Q: Which surface does this nanobody cover on its target, the excreted virulence factor EspC from Microbacteriaceae?

Target sequence: MTDVLADRCEQLRQTVLELTQAVIESLGAPAKLSRVVPMISQIRSVVYLGADGIDDPAYIAWVRGAAANLDRMEEAALAGDAKATHAAFADQQSGVALLGTACAGKPGW

Starting nanobody: EVKLVESGGGLVQPGGSLRLSCAASGSLTRAFAMGWYRQTPGKQRDLVADIFRDGTAKYGDSVKGRFTISRDNTKNTVYLQMNSLKPEDTAVYYCYGMTIVGREYWGQGTQVTVSS

This is the structural model for those sequences.
């Protein structure tokens, strides 16, 4: 049985977990922002796969808005701005919260 | 459905010990963090202890050295061992969990009372 959404959720799981850790830790230790940029690159590669074969509305919305959200987060991280990085990360309309909705119930999510 | 269920609270003498348990379900099986906050009437919830995915624990200053947080991954349960309890530890203790995307869930709370 092929479940394209489950495959995307598995591809994203570890990187999203590590991104969450780096962003939260950066609020007290801005040096942790250096880990955010490579993780954004990994997530972009999944965004580029698109939503073909996926009909979950949250995942589709994520794919539509993720590029702009990831650009904003990367710009803030490169500027050393942990609060702005966190704000982009926490955006409910384009950030990883959409993946939390889309992947709810999948292993590790 | 994600649920957090606390147990183990109660009344204990100063100097005594209690062990709190919190069982979690759903998206919290590989949570970014799980832990405990406490609240006295009229005050905000204060961090007691967090345990992160990598096993790292953080403690509030007032409980450091007296409380130990641990996690049993096979039971999806987090434990708080509270030793050398003081009247100032009297509070409602809330289990807390954060998903891999930073979403927070809270339990209903369990009362801990430290009194002679």
């Amino acid at each position: 049985m092929t479940d394209v959404l489950a495959d995307r959720c598995e591809q994203l799981r570890q990187t999203v977990l590590e991104l969450t850790q780096a962003v939260i830790e950066s609020l007290g230790a801005p040096a942790k922002l250096s880990r955010v940029v490579p993780m954004i690159s990994q997530i972009r590669s999944v965004v580029y796969l698109g939503a073909d074969g996926i009909d979950d509305p949250a995942y589709i919305a994520w794919v539509r808005g993720a590029a702009a959200n990831l650009d904003r987060m990367e710009e803030a991280a490169l500027a050393g701005d942990a609060k702005a990085t966190h704000a982009a990360f926490a955006d409910q309309q384009s950030g990883v919260a959409l993946l939390g909705t889309a992947c709810a119930g999948k292993p590790g999510w | 459905e994600v649920k957090l269920v606390e147990s183990g609270g109660g009344l204990v003498q100063p100097g005594g010990s209690l062990r709190l348990s919190c069982a979690a379900s759903g998206s919290l099986t590989r949570a970014f963090a799980m832990g405990w906050y406490r609240q006295t009437p009229g005050k905000q919830r204060d961090l007691v202890a967090d345990i992160f995915r990598d096993g790292t624990a953080k403690y509030g200053d007032s409980v450091k050295g007296r409380f130990t947080i641990s996690r049993d991954n096979t039971k999806n349960t987090v434990y708080l061992q509270m030793n050398s309890l003081k009247p100032e530890d009297t509070a409602v203790y809330y289990c807390y969990g954060m998903t891999i995307v930073g979403r927070e869930y809270w339990g209903q709370g369990t009362q801990v009372t430290v009194s002679s």

A: It covers a helical face from target R13 to I24, a patch around target G100, and a loop carrying target W109. Numbering is sequential along each chain, without an antibody scheme. All structures and binding effects here are computed, not measured.

Q: Each round swaps nanobody residues in the baseline, the best design so far. I100 in CDR3 packs against target R13, V16, L17 and W109, and its backbone hydrogen-bonds to T20. Does I100R retain, exceed or fall short of baseline binding?

A: It falls short in the prediction, with no reliable pose. A positive charge probably suits neither this greasy pocket nor target R13.

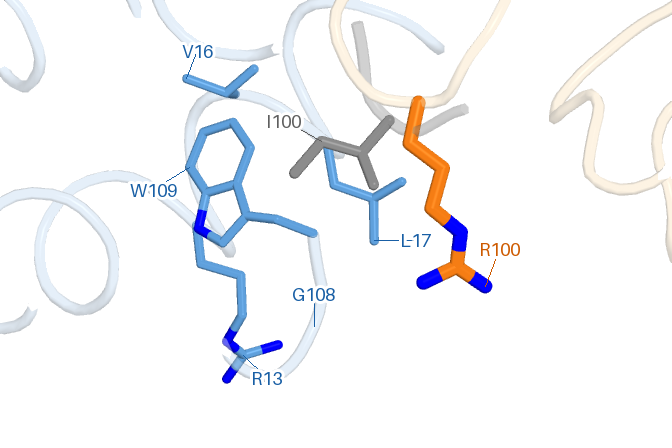
I100R beside target R13, V16, L17 and W109, with the old side chain gray, the new one orange and target residues blue. Each close-up shows one of several predicted models, with close polar atoms joined by dashes; the text follows the consensus of the predictions, so the two can differ.

Q: S27 in CDR1 hydrogen-bonds to the backbone of target W109. Should S27T go forward?

A: It is optional, as predicted binding seems unaffected, so the baseline stays. Threonine only grazes target W109, suggesting that bond is dispensable.

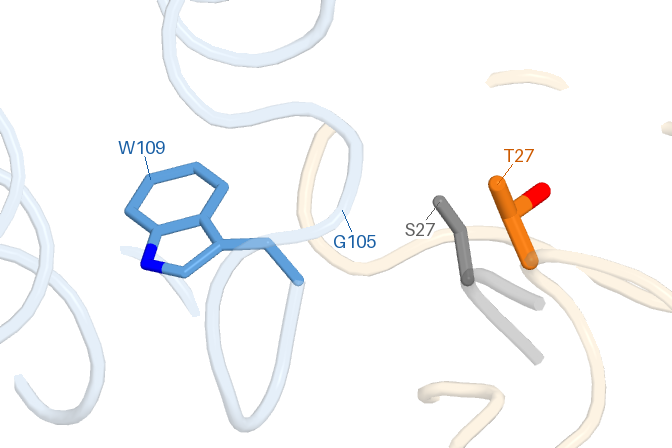
S27T beside target G105 and W109.

Q: Return to I100, in the pocket by target V16 and L17. Which binds more strongly, I100L or the baseline?

A: The baseline is predicted to, and the variant has no dependable pose. Leucine is just as greasy but branches differently, so shape probably matters too.

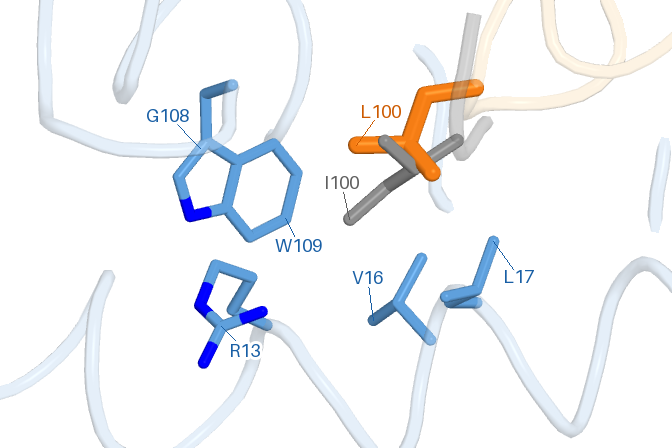
I100L beside target V16, L17 and W109.

Q: Would I100M, in the same pocket, be a step backward?

A: No, modelled binding stands still, and isoleucine stays. Methionine keeps all the same contacts, perhaps because its flexible chain adapts to the pocket.

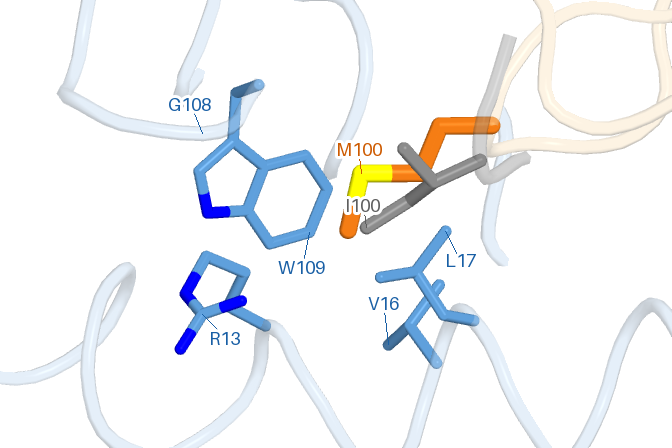
I100M beside target R13, V16, L17 and W109.

Q: G102 in CDR3 only brushes target T20. True or false: G102H strengthens binding.

A: False; predicted binding weakens and the pose becomes uncertain. The rigid, polar ring may fit poorly beside target I24 and F89.

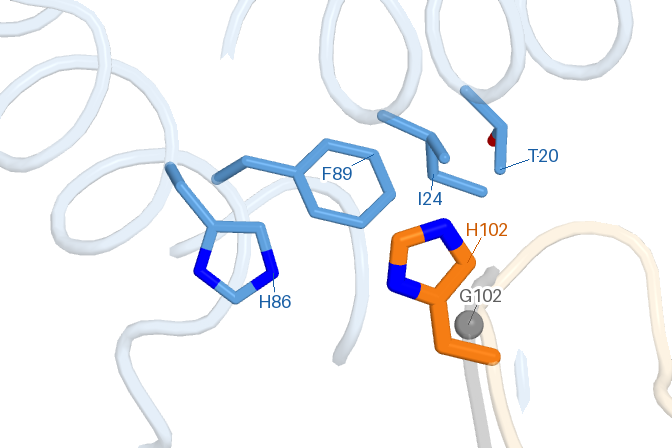
G102H beside target T20, I24, H86 and F89.

Q: A33 in CDR1 has no stable contact, while R53 in CDR2 rests on target L17. How does A33L+R53L fare?

A: It fares better in the prediction and becomes the baseline. L33 makes no stable contact and L53 only skims target L17, but nanobody F52 now packs against target Q21 and E25. Nanobody S27 loses its hydrogen bond, and R30 its packing on target G108. The benefit may be indirect, and neither swap can be credited alone.

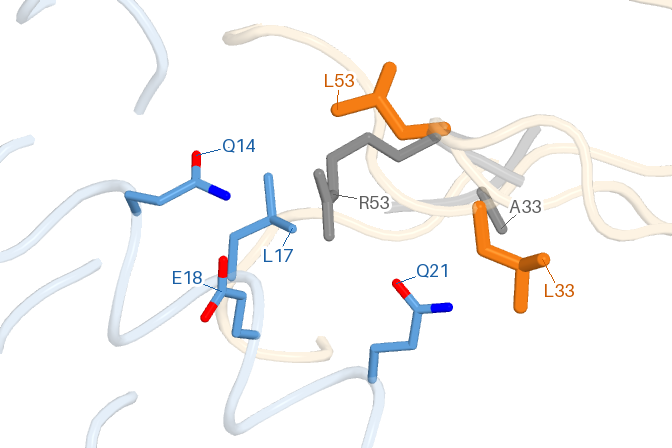
A33L+R53L with target Q14, L17, E18 and Q21.

Q: T99 in CDR3 lightly touches target T20. Does T99R match, beat or trail the baseline?

A: It trails far behind in predicted binding, with no reliable pose. So slight a contact explains little, though a long, charged side chain may disturb CDR3.

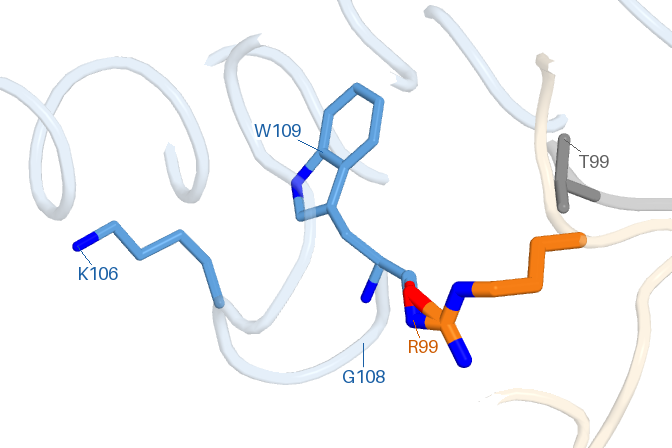
T99R with target K106, G108 and W109.

Q: In CDR1, T29 grazes target G108 and W109, R30 sits near the like-charged R13, and F32 packs against L17, T20 and Q21. Nanobody I100 fills its pocket. Should T29R+R30Q+F32R+I100W go forward?

A: No; it seems to undermine modelled binding badly, and no pose is trustworthy. Losing the F32 ring or crowding the pocket could be responsible, but the swaps cannot be separated.

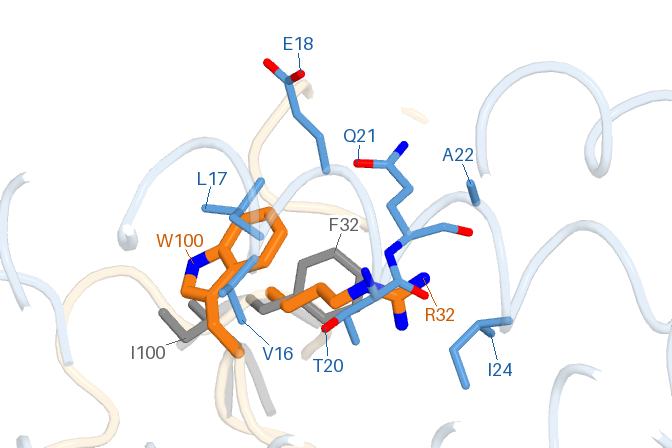
F32R and I100W, overlaid on the baseline pose, with target V16, L17, T20, Q21 and I24.

Q: Nanobody L53 skims target L17. How does L53M rank against the baseline?

A: They look equivalent in the prediction, so leucine stays. Methionine makes no stable contact, and nanobody D54 loses its hydrogen bond to target Q21. Position 53 seems to contribute little directly.

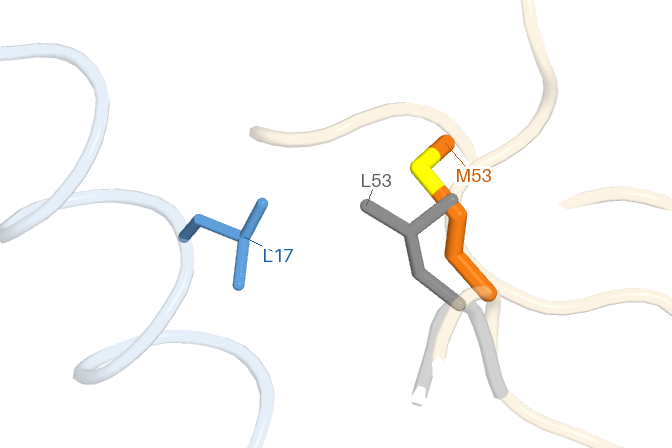
L53M beside target L17.

Q: In CDR2, D54 hydrogen-bonds to target Q21 and K58 has no lasting contact. In CDR3, I100 occupies the pocket and G102 brushes target T20 and F89. Would D54S+K58R+I100F+G102L be a step backward?

A: No, it is a large predicted step forward and the new baseline. S54 keeps the bond to target Q21, and R58 grazes I24 and E25. F100 packs against target V16, L17, T20 and W109, keeping its backbone bond, while L102 reaches target I24, F89 and A90. Nanobody V101 also moves from target V96 to A97. More buried hydrophobic surface is a plausible reason, though no swap is isolated.

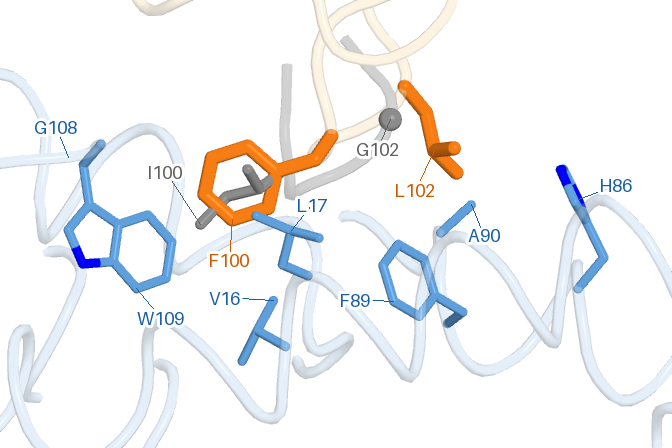
I100F and G102L with target V16, L17, F89, A90 and W109.

Q: In CDR2, F52 lies against target Q21, I24 and E25, and T56 hydrogen-bonds to Q21. True or false: F52S+T56N strengthens binding.

A: False; predicted binding gets much weaker. The pose shifts, putting S52 against target L17 and leaving N56 without a stable partner. Nanobody S54 loses its bond to target Q21, and L102 leaves target I24 and A90. Together, the swaps probably unseat CDR2.

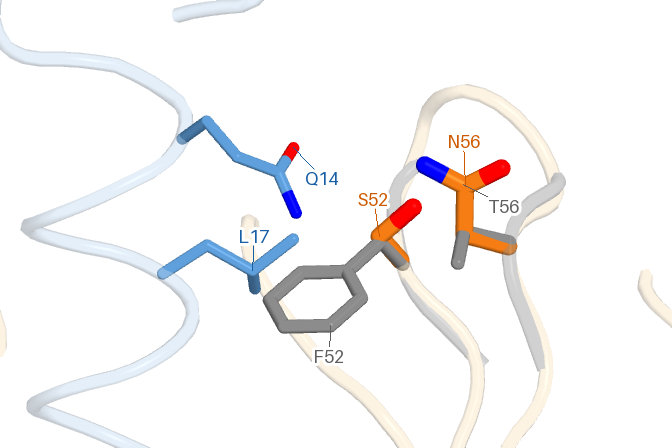
F52S+T56N near target Q14 and L17, with the old binder overlaid on the new pose.

Q: Take nanobody F52 again, against target Q21, I24 and E25. How does F52I alone fare?

A: It is predicted to fare better and becomes the baseline. I52 packs only against target E25, but nanobody S54 and T56 now both hydrogen-bond to E25, and T29 meets target L17. The S54 side-chain bond to target Q21 goes, as does some CDR3 packing on T20 and I24. A smaller hydrophobic side chain may let the two hydroxyls reach the carboxylate.

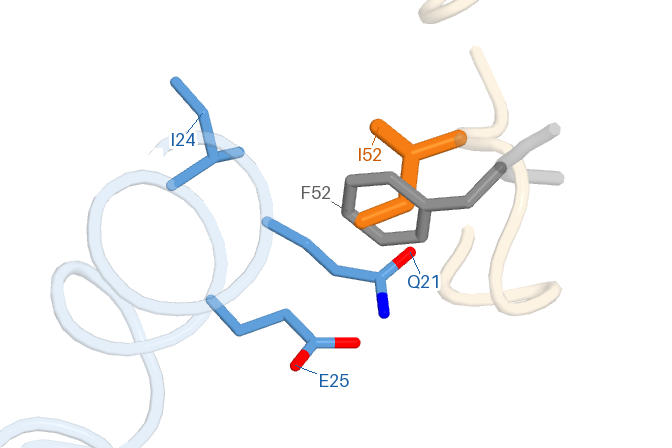
F52I beside target Q21, I24 and E25.

Q: Nanobody F32 covers target L17, T20, Q21 and I24, while I52 and T56 engage E25. In CDR3, R103 packs against target G100 and hydrogen-bonds to target T101. Does F32T+I52F+T56I+R103V retain, exceed or fall short of baseline binding?

A: It falls far short in the prediction. F52 regains its earlier contacts, but T32 and I56 only graze the helix, V103 has no stable partner, and nanobody T29 loses its hold. The combined loss of packing and hydrogen bonds is the likely cost.

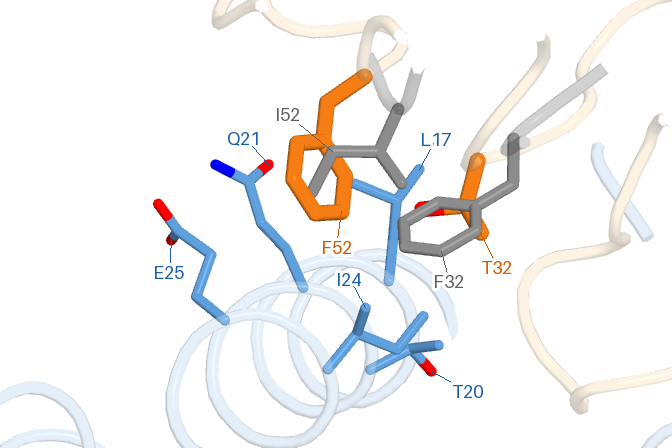
F32T and I52F with target L17, T20, Q21, I24 and E25.

Q: Nanobody T29 rests on target L17 and hydrogen-bonds to the G108 backbone, while nanobody T56 bonds to target E25. Should T29V+T56S go forward?

A: No; predicted binding drops sharply. V29 has no stable contact, S56 merely brushes target E25, and nanobody R103 loses its bond to target T101. Valine lacks threonine's hydroxyl and serine lacks its methyl, and either loss could matter.

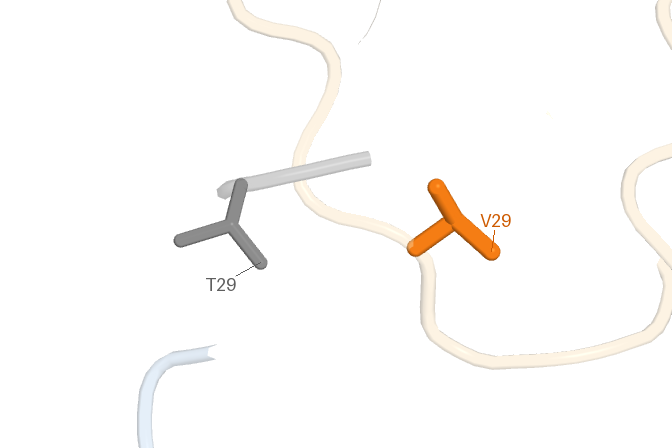
T29V, with the old binder overlaid on the new pose and no target residue close enough to draw.

Q: Nanobody T29 holds target L17 and G108, and S54 bonds to Q21 and E25. Nanobody F100 fills the pocket, and V101 packs against target A97, G100 and W109. Which binds more strongly, T29I+S54H+F100D+V101M or the baseline?

A: The baseline, by a wide predicted margin; the variant has no reliable pose. Burying aspartate in a greasy pocket is one suspect, and losing two hydroxyls is another.

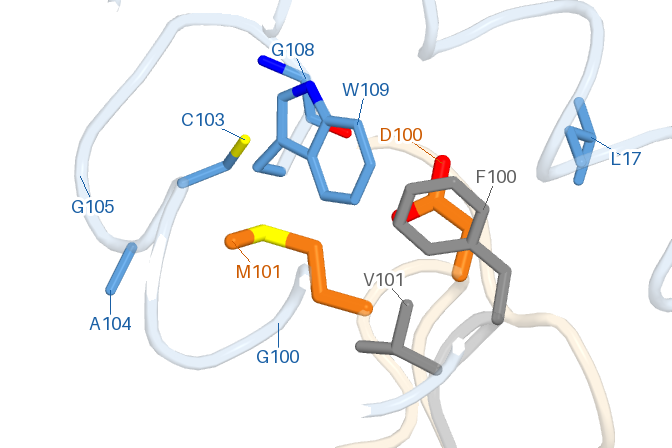
F100D and V101M, overlaid on the baseline pose, with target L17, G100, A104 and W109.

Q: Nanobody F32 spans target L17, T20, Q21 and I24. Would F32P be a step backward?

A: Yes, modelled binding worsens greatly, and no convincing pose emerges. Proline removes the broad aromatic surface and may also distort CDR1.

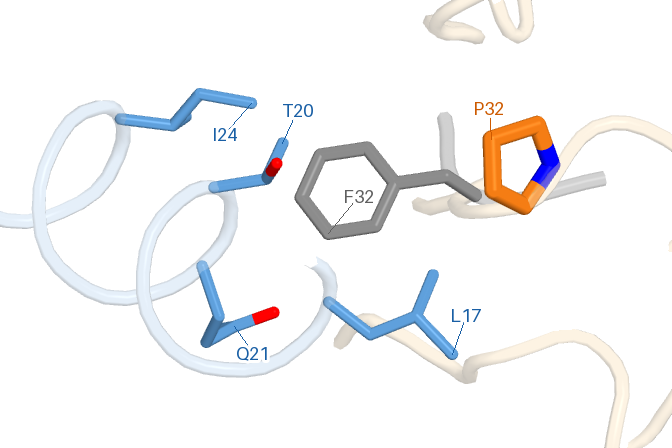
F32P beside target L17, T20, Q21 and I24.

Q: Pair that swap with one at nanobody L53, which grazes target L17 and Q21. True or false: F32P+L53V strengthens binding.

A: False; predicted binding is much weaker, again without a dependable pose. F32P alone does as much, so valine shows no sign of compensating.

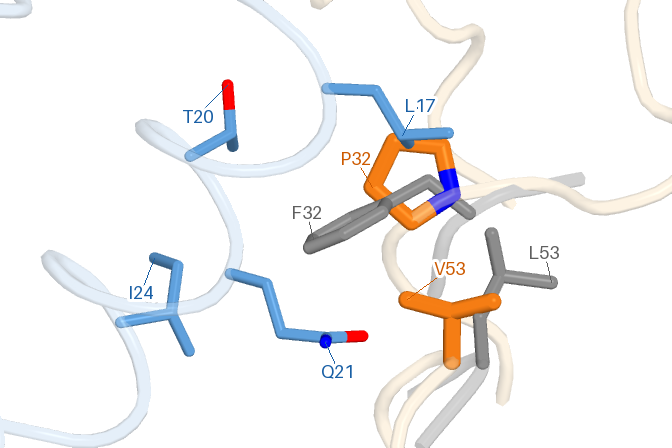
F32P+L53V, overlaid on the baseline pose, with target L17, T20, Q21 and I24.

Q: L28 in CDR1 has no stable contact, and nanobody I52 packs against target E25. How does L28T+I52F fare?

A: It fares far worse in the prediction. T28 makes no stable contact either, and F52 again covers target Q21, I24 and E25. Nanobody S54 trades target E25 for Q21, and T29 lets go of target L17 and G108. Undoing F52I probably contributes, though L28 may also support CDR1.

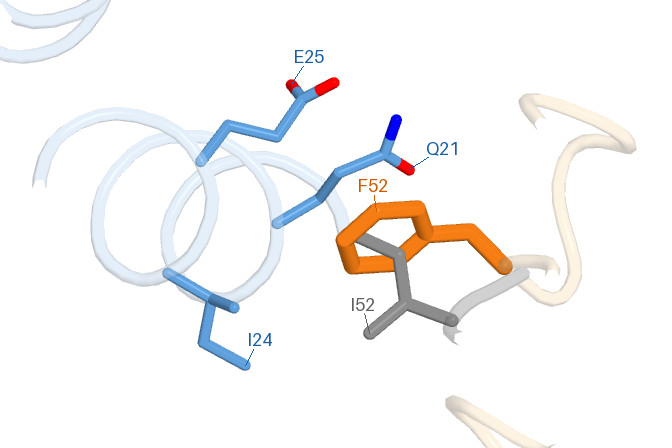
I52F beside target Q21, I24 and E25.

Q: Which design is best overall?

A: The one carrying A33L+F52I+R53L+D54S+K58R+I100F+G102L. It is predicted to bind far better than the start, with a confidently modelled interface.

Final nanobody: EVKLVESGGGLVQPGGSLRLSCAASGSLTRAFLMGWYRQTPGKQRDLVADIILSGTARYGDSVKGRFTISRDNTKNTVYLQMNSLKPEDTAVYYCYGMTFVLREYWGQGTQVTVSS

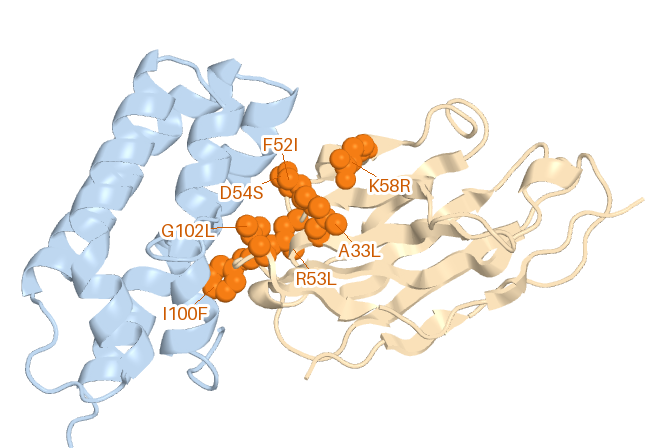
The final complex, with the target pale blue, the nanobody pale orange and side chains that differ from the start as orange spheres.

Q: What does this target want from a binder?

A: The predictions favor a hydrophobic center, with nanobody F32 across target L17, T20, Q21 and I24, and a well-fitting nonpolar residue at 100 against target V16, L17 and W109. Phenylalanine serves there in the best design, and isoleucine or methionine in the starting context. Nanobody V101 and L102 extend that packing toward target A97, F89 and A90.

Around it, they favor a compact hydrophobic residue at nanobody 52, with hydroxyls at 54 and 56 for target E25. Nanobody T29 and R30 bond to the target's G108 and W109 backbone, and R103 to target T101, though none of these is tested alone.

They disfavor charge or leucine at nanobody 100, arginine at 99, histidine at 102 and proline at 32. Even conservative swaps deserve caution where they cost hydrogen bonds at several sites at once.